Side-chain changes at an antibody interface with Escherichia coli AriR

The starting design was an antibody Fv that lay across a largely helical surface of the Escherichia coli regulatory protein AriR, reaching it with all six complementarity-determining regions (CDRs). All structures and binding effects described here were predicted by computation, not measured.

Target sequence: MLEDTTIHNAITDKALSSYFRSSGNLLEEESAVLGQAVTNLMLSGDNVNNKNIILSLIHSLETTNDILKADVIRKTLEIVLRYTADDM

Starting design: VH: EVQLVQSGAEVKKPGSSVKVSCKASGGTSRRVLMSWVRQAPGQGLEWMGVIIPRYGIIDYAQKFQGRVTITADESTSTAYMELSSLRSEDTAVYYCAREGGLGQQGAFAYWGQGTLVTVSS VL: NFMLTQPHSVSESPGKTVTISCTRSSGSIGSFDVQWYQQRPGSAPTTVIYRDSNRASGVPDRFSGSIDSSSNSASLTISGLKTEDEADYYCQSDANKLLHTVFGGGTKLTVL

Predicted complex (target, then binder):
């Protein structure tokens, strides 16, 4: 498994990365879900941008049978949809 | 093989609205991103917005925010684009375009035949 | 948001090589996939290159895509030009914001 620092440095959107880092333990499960999505993208050689994270989370949501896990994934997806930076 | 079939050409007056449909056939992917792209005569391609029907996720280009409404009916595999407050510069061919599945994201792999919308007084 | 800038037109003789550029105005081009589309008159666009450098099914290997991080640009290169390559070419790439995407302005390729 990749280190937390490596995962967060890979995320293109630094506002998203900062939000999860600053949340401490409040979003522990959501941060783990995000971390797994980022890890999967990195291992596939895909860009770790907001669109790819969203689609990875949707894929995870489609493939899980665990209602509690699906709820955490859905909450993670909602955070990502809300916390994006504009291109400058 | 996915095919996208759009509704027929329309002639509209300024100030009215148009609603174009796009029916998908073939393929079974439920993770479909469906975009609307227009092209005015002699001009380039212009992205208008996208929907992921299953999750109700919708995003619009800022230029069209407030005038465009993209919807979908998953039971009929049909997406819709409605553009309101039409002006002459809205005369264009309107395409629906579907992104490829997982591992081909970002590419518009399938395009409808286009729907000409003419706005004239 | 950002813009993708392409030359308005390029021309070259049959058998030669042409390169069409696509420059991103903000954000790193290497952080977002670049696609290339071909459009002939009266037809919908078709995919030529996806994810920077992968050829779509049925596209000849004389078509190639590349990224240059130092100029923040992508390029479509067509070698061994044929008259059938005469078309409009568009690049496309995603914004950081949600699911936003942008097309380049398009390049008319003439094969003389």
């Amino acid at each position: 498994m990749l280190e937390d620092t490596t995962i967060h440095n890979a995320i293109t959107d630094k506002a998203l990365s900062s939000y999860f880092r600053s949340s401490g333990n409040l979003l522990e499960e959501e941060s783990a879900v995000l971390g797994q999505a980022v890890t999967n993208l990195m291992l596939s050689g895909d860009n770790v941008n907001n669109k790819n994270i969203i689609l990875s989370l949707i894929h995870s949501l489609e493939t899980t049978n665990d209602i509690l896990k699906a709820d955490v994934i859905r909450k993670t997806l909602e955070i990502v949809l809300r916390y994006t930076a504009d291109d400058m | 093989e996915v095919q996208l079939v759009q509704s027929g050409a329309e002639v509209k007056k300024p100030g009215s609205s148009v609603k174009v449909s796009c029916k998908a056939s073939g393929g079974t992917s439920r993770r479909v991103l469906m975009s609307w792209v227009r092209q005015a005569p002699g001009q380039g391609l212009e992205w208008m917005g996208v929907i992921i029907p299953r999750y109700g996720i919708i995003d619009y280009a800022q230029k069209f925010q407030g005038r465009v409404t993209i919807t979908a009916d998953e039971s009929t595999s049909t997406a819709y684009m409605e553009l309101s407050s039409l002006r002459s510069e809205d005369t264009a061919v309107y395409y629906c375009a579907r992104e490829g599945g997982l591992g081909q994201q970002g590419a518009f792999a399938y395009w409808g035949q286009g729907t000409l919308v003419t706005v004239s007084s | 948001n950002f813009m993708l800038t392409q030359p308005h037109s390029v021309s070259e003789s049959p058998g030669k090589t042409v390169t069409i550029s696509c420059t991103r105005s903000s954000g790193s081009i290497g952080s977002f996939d670049v696609q290339w589309y071909q459009q002939r008159p009266g037809s919908a666009p078709t995919t030529v290159i996806y994810r920077d450098s992968n050829r779509a099914s049925g596209v000849p290997d004389r078509f190639s895509g590349s990224i240059d991080s130092s100029s923040n640009s992508a390029s479509l290169t067509i070698s061994g030009l044929k008259t059938e390559d005469e078309a409009d070419y568009y690049c496309q790439s995603d914004a950081n914001k949600l699911l936003h995407t942008v097309f380049g302005g398009g390049t008319k390729l003439t094969v003389l």

Residues were numbered sequentially along each chain, not by an antibody scheme. The heavy chain covered target Leu55, Ile58 and Leu61, and formed salt bridges to target Glu62 through Arg30 and Arg54. The light chain met the target loop bearing Asp46, Asn47 and Asn49. Both chains touched target Leu81, and target Lys51 was paired with heavy Glu99 and light Asp94.

1. The first design carried heavy Leu33Pro, replacing a CDR-H1 leucine that rested against target Leu55. It was predicted to bind far worse than the start, and no reliable placement on the target emerged. Proline shortens the side chain and restricts the backbone, which may have been hard to accommodate in this otherwise unchanged sequence.

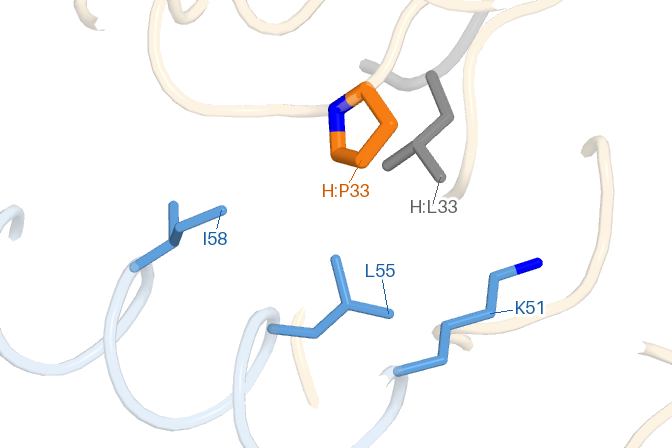
Heavy Leu33Pro, with the old side chain in gray, the new one in orange, and target Lys51, Leu55 and Ile58 in blue. Dashes in these pictures mark polar contacts in a single prediction; some don't hold up in repeat predictions, and the text doesn't count them.

2. Light Lys97Asn altered a CDR-L3 residue that only grazed target Thr84, Ala85 and Asp86. The change was predicted to be harmful. Asparagine brushed the same residues and target Asp87, while heavy Arg31 lost its contact with target Ile58. Such faint local contacts offered no clear explanation.

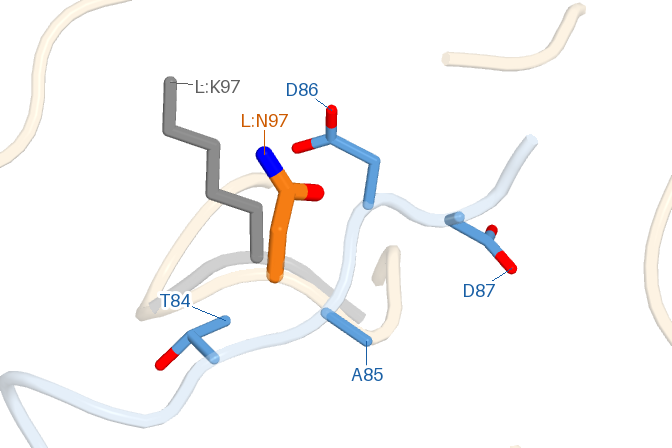
Light Lys97Asn beside target Thr84, Ala85, Asp86 and Asp87.

3. Light Lys97Ser replaced the same lysine at the edge of target Thr84 to Asp86. This was a much poorer predicted binder than the start, with no dependable pose. In this background, the lysine's charge may have helped orient the loop toward the target's acidic tail despite little direct contact.

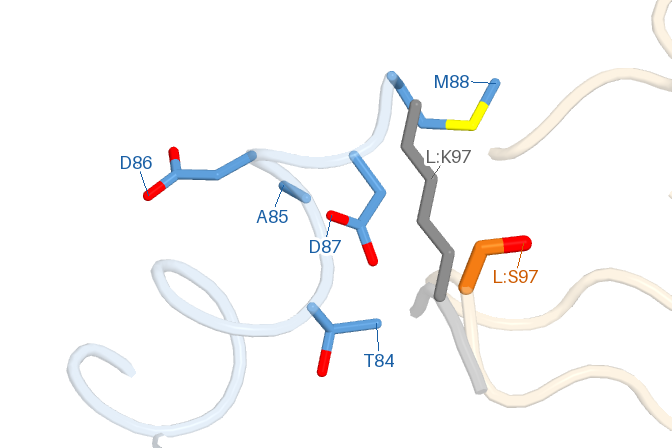
Light Lys97Ser with target residues Thr84 to Met88.

4. In CDR-H3, heavy Gln105Tyr exchanged a glutamine that lay against target Leu55. Predicted binding was far worse, and the arrangement of the complex became uncertain. A rigid aromatic ring may not have fitted where a flexible amide had.

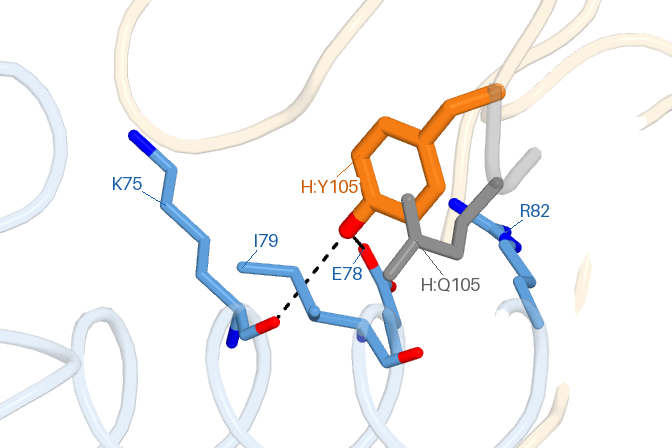
Heavy Gln105Tyr with target Lys75, Glu78, Ile79 and Arg82, the old binder superimposed on the new pose.

5. Heavy Val32Ile enlarged a CDR-H1 residue with no lasting target contact. It was predicted to be harmless but no improvement, so the starting design was retained. Isoleucine also stayed clear of the target. New contacts elsewhere with target Ala85, Asp87 and Met88 may have offset the loss of those between heavy Leu33 and target Leu55, and between heavy Glu99 and target Lys51.

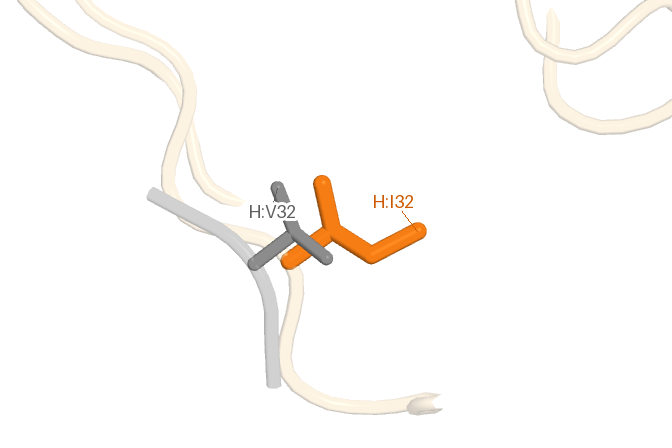
Heavy Val32Ile, with no target residue near enough to be drawn.

6. Light Asn96Arg changed a CDR-L3 residue joined to target Asn50 by a backbone hydrogen bond. It was predicted to be very harmful, and the antibody could not be positioned with confidence. A long cationic side chain may have been poorly suited to a close approach beside target Lys51.

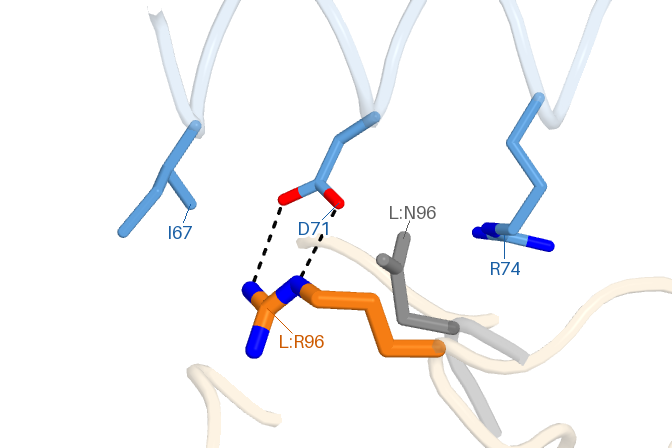
Light Asn96Arg with target Ile67, Asp71 and Arg74, the old binder superimposed on the new pose.

7. Heavy Leu102Pro replaced the CDR-H3 leucine that touched target His59. The design was predicted to bind better and became the best design so far. Proline made no persistent contact with the target, so any benefit was probably indirect, perhaps a stiffening of this glycine-rich loop in a shape suited to binding.

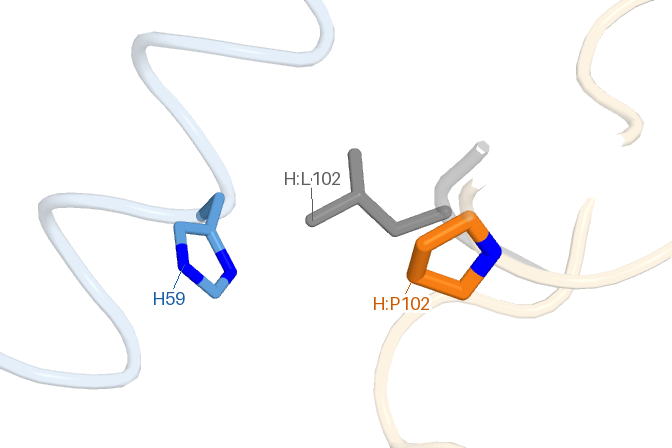
Heavy Leu102Pro near target His59.

8. With heavy Pro102 carried forward, heavy Gln105Leu replaced the glutamine resting on target Leu55. The result was a far poorer predicted binder, lacking a trustworthy pose. Since tyrosine had fared similarly, the position seemed to depend on glutamine's polar amide or its flexibility, even beside a hydrophobic target residue.

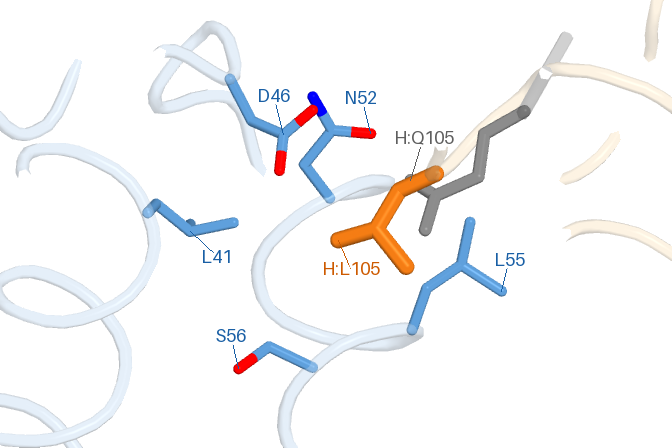
Heavy Gln105Leu with target Leu41, Asp46, Asn52, Leu55 and Ser56.

9. Heavy Gly106Tyr added a side chain where CDR-H3 had scarcely reached target Lys51. It was predicted to bind worse than the best design so far. Tyrosine lay against target Lys51, Asn52 and Leu55 and hydrogen-bonded to Asn52, but heavy Arg31 lost its hold on target Leu55, and light Asn96 its bond to target Asn50. The ring may have made its contacts at the cost of shifting others.

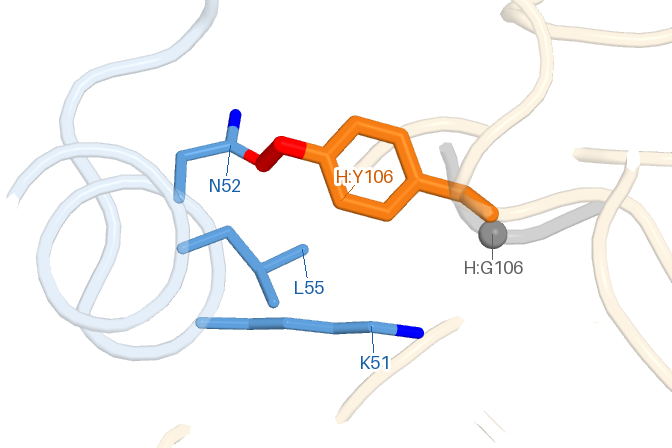
Heavy Gly106Tyr beside target Lys51, Asn52 and Leu55.

10. Heavy Glu99Gln neutralized the CDR-H3 residue that formed a salt bridge with target Lys51. This change was predicted to be harmful. Glutamine kept only a marginal contact with the lysine, and because the two side chains are nearly alike in size, the missing charge was the likely cause.

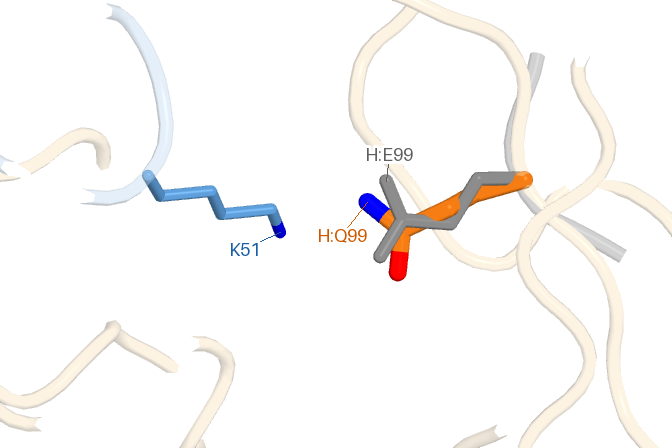
Heavy Glu99Gln beside target Lys51.

11. Heavy Arg31Met replaced a CDR-H1 arginine that, in the best design so far, lay on target Leu55 and Ile58 and hydrogen-bonded to the Leu55 backbone. The design was predicted to bind much worse. Methionine found no stable contact, and light Asn96 parted from target Asn50. Hydrophobic character alone was apparently insufficient to hold this position against the helix.

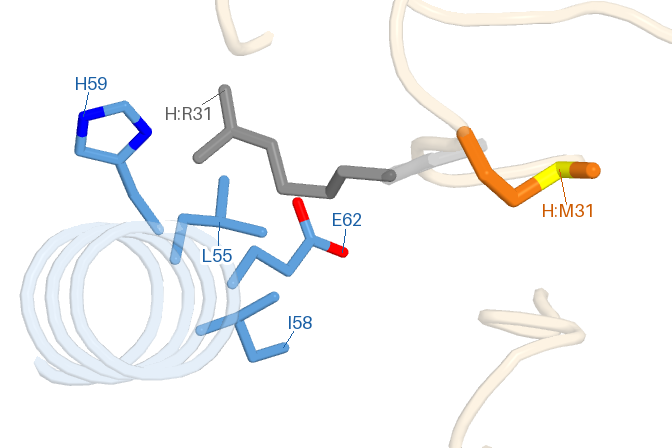
Heavy Arg31Met with target Leu55, Ile58, His59 and Glu62.

12. Light Leu98Lys changed a CDR-L3 residue that touched target Leu81 and shared a backbone hydrogen bond with target Thr84. It was predicted to be helpful and was kept alongside heavy Pro102. Lysine preserved both interactions, while light Asn96 moved from target Asn50 to bond with Asp13 and the Ala85 backbone. The lysine's hydrocarbon stem probably stood in for leucine, and its charge may have suited the target's acidic tail.

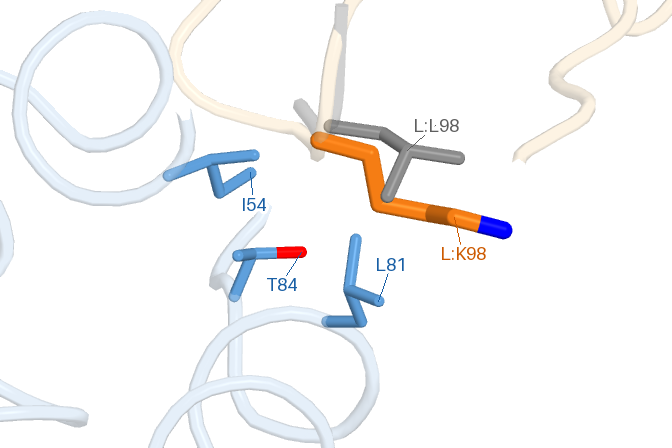
Light Leu98Lys with target Ile54, Leu81 and Thr84.

13. In CDR-L1, light Phe32Gln replaced a ring that rested on target Thr12 and Asn49. This gave a poorer predicted binder. Glutamine touched and hydrogen-bonded to target Asn49 but no longer reached Thr12, and light Asn96 lost target Asp13. The new bond apparently did not repay the loss of the broad aromatic surface.

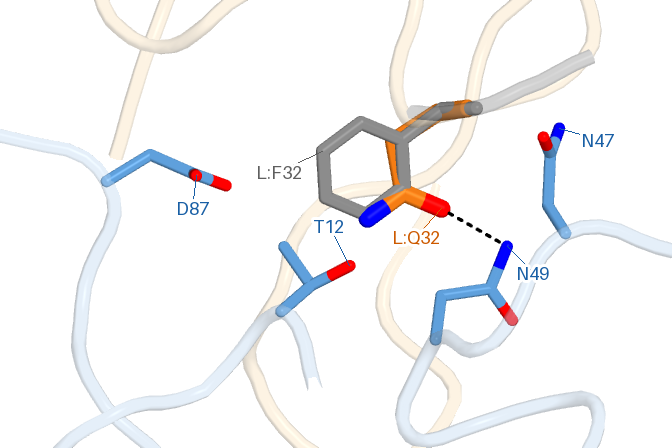
Light Phe32Gln with target Thr12, Asn47, Asn49 and Asp87.

14. Light Lys98Tyr exchanged the recently introduced lysine, which contacted target Leu81 and bonded through its backbone to Thr84. The design was predicted to bind worse, so lysine stayed. Tyrosine retained target Leu81 but lost the Thr84 bond, and light Asn96 lost its bond to target Ala85, suggesting that the ring unsettled CDR-L3 in this background.

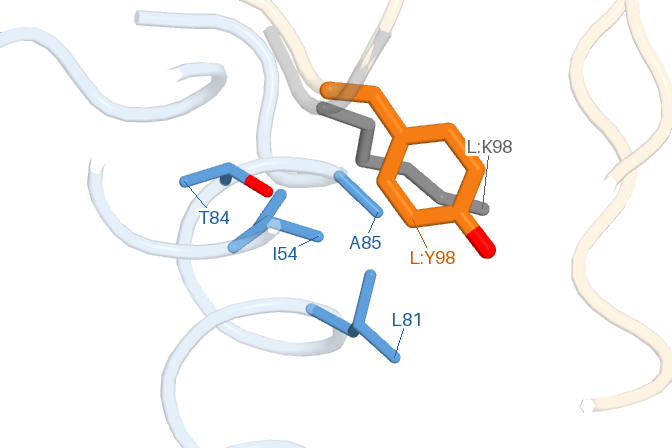
Light Lys98Tyr with target Ile54, Leu81, Thr84 and Ala85.

15. The next design combined light Phe32Ser + Asp94Trp + Lys97Arg + Leu99Thr. Phe32 had touched target Thr12 and Asn49, Asp94 had paired with target Lys51, Lys97 had skimmed target Thr84 to Asp86, and Leu99 had lain on target Lys51 and Ile54. Together the changes were predicted to be very harmful, leaving no credible pose. Removing both charge and packing around target Lys51 was a plausible cause, though no single change could be blamed.

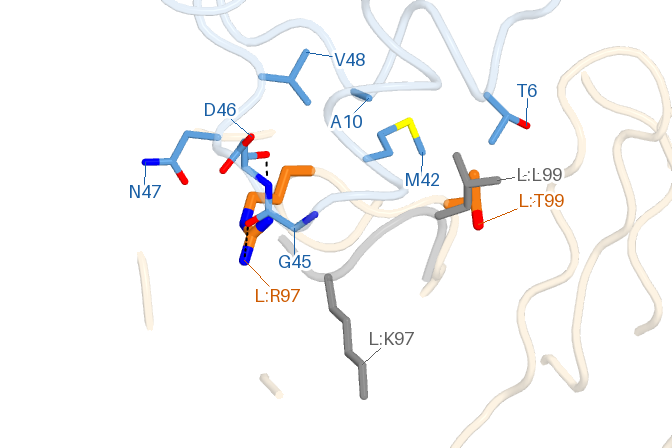
Light Lys97Arg + Leu99Thr with target Thr6, Ala10, Met42 and Gly45 to Val48, the old binder superimposed on the new pose.

16. Heavy Arg31His was combined with light Ser31Gly + Lys97Ser + Lys98Met. The arginine had engaged target Leu55 and Ile58, and the serine's backbone target Asn49; light Lys97 had grazed target Thr84 to Asp86, and light Lys98 had contacted target Leu81 and Thr84. Predicted binding was slightly worse. Histidine kept only target Ile58, glycine and methionine preserved their predecessors' contacts, and the new serine bonded to the backbone of target Thr84 and Asp86. Light Asn96 lost target Asp13 and Ala85, possibly outweighing these gains. Light Lys97Ser had cost far more in the starting design, so its effect seemed to depend on its surroundings.

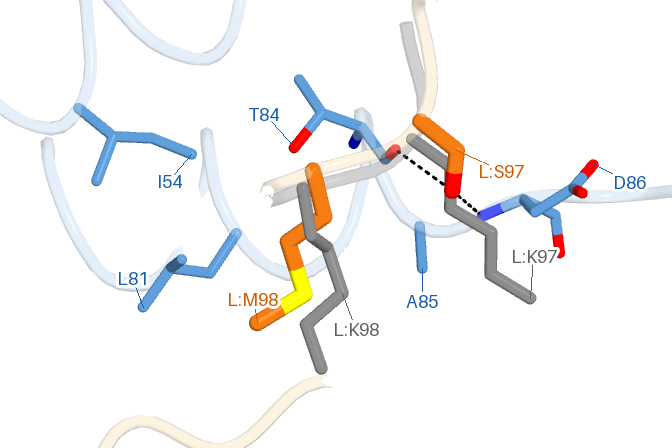
Light Lys97Ser + Lys98Met with target Ile54, Leu81 and Thr84 to Asp86.

17. Light Lys97Met removed the charge from the lysine bordering target Thr84 to Asp86. The design was predicted to bind about as well as the best design so far and was not adopted. Methionine merely brushed target Thr84. Charge thus appeared dispensable in this background, and side-chain length may have mattered more in the earlier asparagine and serine designs.

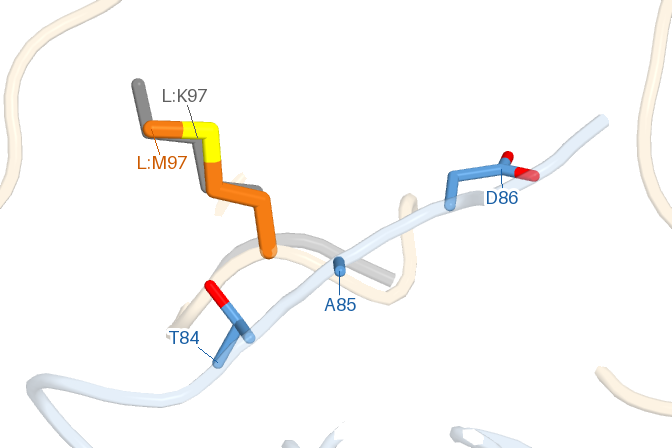
Light Lys97Met beside target Thr84, Ala85 and Asp86.

18. Heavy Arg31His + Leu33Pro + Gly106Asn was combined with light Lys98Tyr. Heavy Arg31 had contacted target Leu55 and Ile58, heavy Leu33 had touched target Leu55, heavy Gly106 had lacked a steady partner, and light Lys98 had met target Leu81 and Thr84. This was a slightly better predicted binder, and it was kept. Histidine lay against target Ile58 and Glu62, proline against Leu55, and tyrosine across Ile54, Leu81 and Thr84, while asparagine hydrogen-bonded to target Lys51 and Asn52. Those bonds may have helped, but no change could be credited separately. The proline and tyrosine had each been predicted to be harmful alone, which suggested that their effects depended on the surrounding sequence.

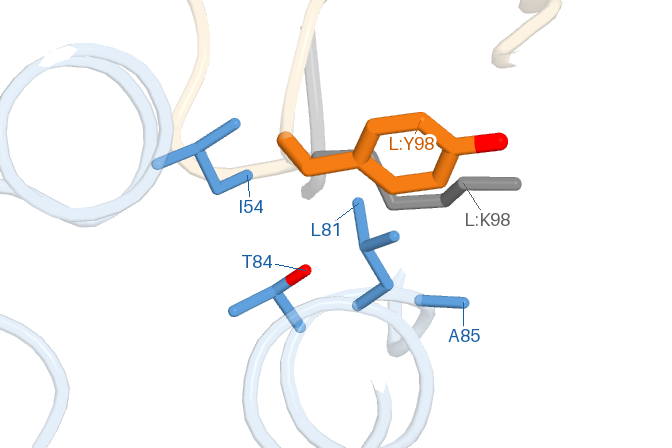
Light Lys98Tyr with target Ile54, Leu81, Thr84 and Ala85.

This last design was the best overall, carrying heavy Arg31His + Leu33Pro + Leu102Pro + Gly106Asn and light Leu98Tyr relative to the start. It was predicted to bind far better than the starting design, although its interface was modelled with only moderate confidence.

Final design: VH: EVQLVQSGAEVKKPGSSVKVSCKASGGTSRHVPMSWVRQAPGQGLEWMGVIIPRYGIIDYAQKFQGRVTITADESTSTAYMELSSLRSEDTAVYYCAREGGPGQQNAFAYWGQGTLVTVSS VL: NFMLTQPHSVSESPGKTVTISCTRSSGSIGSFDVQWYQQRPGSAPTTVIYRDSNRASGVPDRFSGSIDSSSNSASLTISGLKTEDEADYYCQSDANKYLHTVFGGGTKLTVL

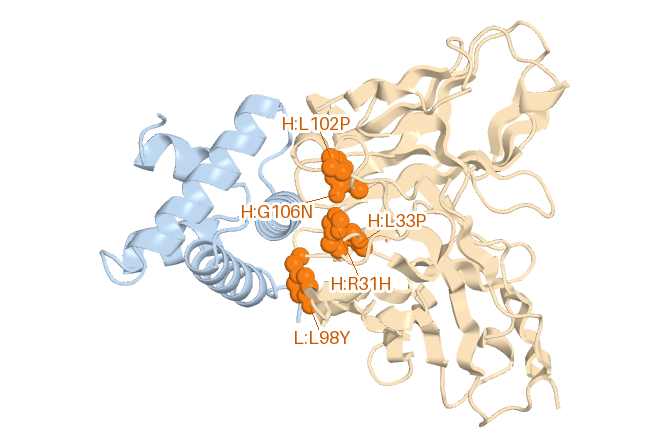
The final complex, with the target in pale blue, the binder in pale orange and the side chains that differ from the start as orange spheres.

Taken together, the predictions favored a binder that surrounded target Lys51 with acidic and polar groups: carboxylates at heavy 99 and light 94 and, in the final combination, a small amide at heavy 106. The neighbouring hydrophobic surface was covered by heavy Pro33 and Gln105 at target Leu55, heavy His31, Ile52 and Tyr55 at target Ile58, and heavy Ile57 and light Tyr98 at target Leu81. At the margins, heavy Arg54 and light Arg51 paired with target Glu62 and Asp46, although neither arginine was varied. The predictions also favored proline at heavy 102, an aromatic ring at light 32, a side chain capable of hydrogen bonding at heavy 31, and a long one at light 97.

They disfavored neutralizing heavy Glu99, replacing heavy Gln105 with leucine or tyrosine, and introducing methionine at heavy 31, a bulky ring at heavy 106 or arginine at light 96. Additional contacts did not reliably improve predicted binding, and heavy Pro33 and light Tyr98 were favored only as parts of a combination.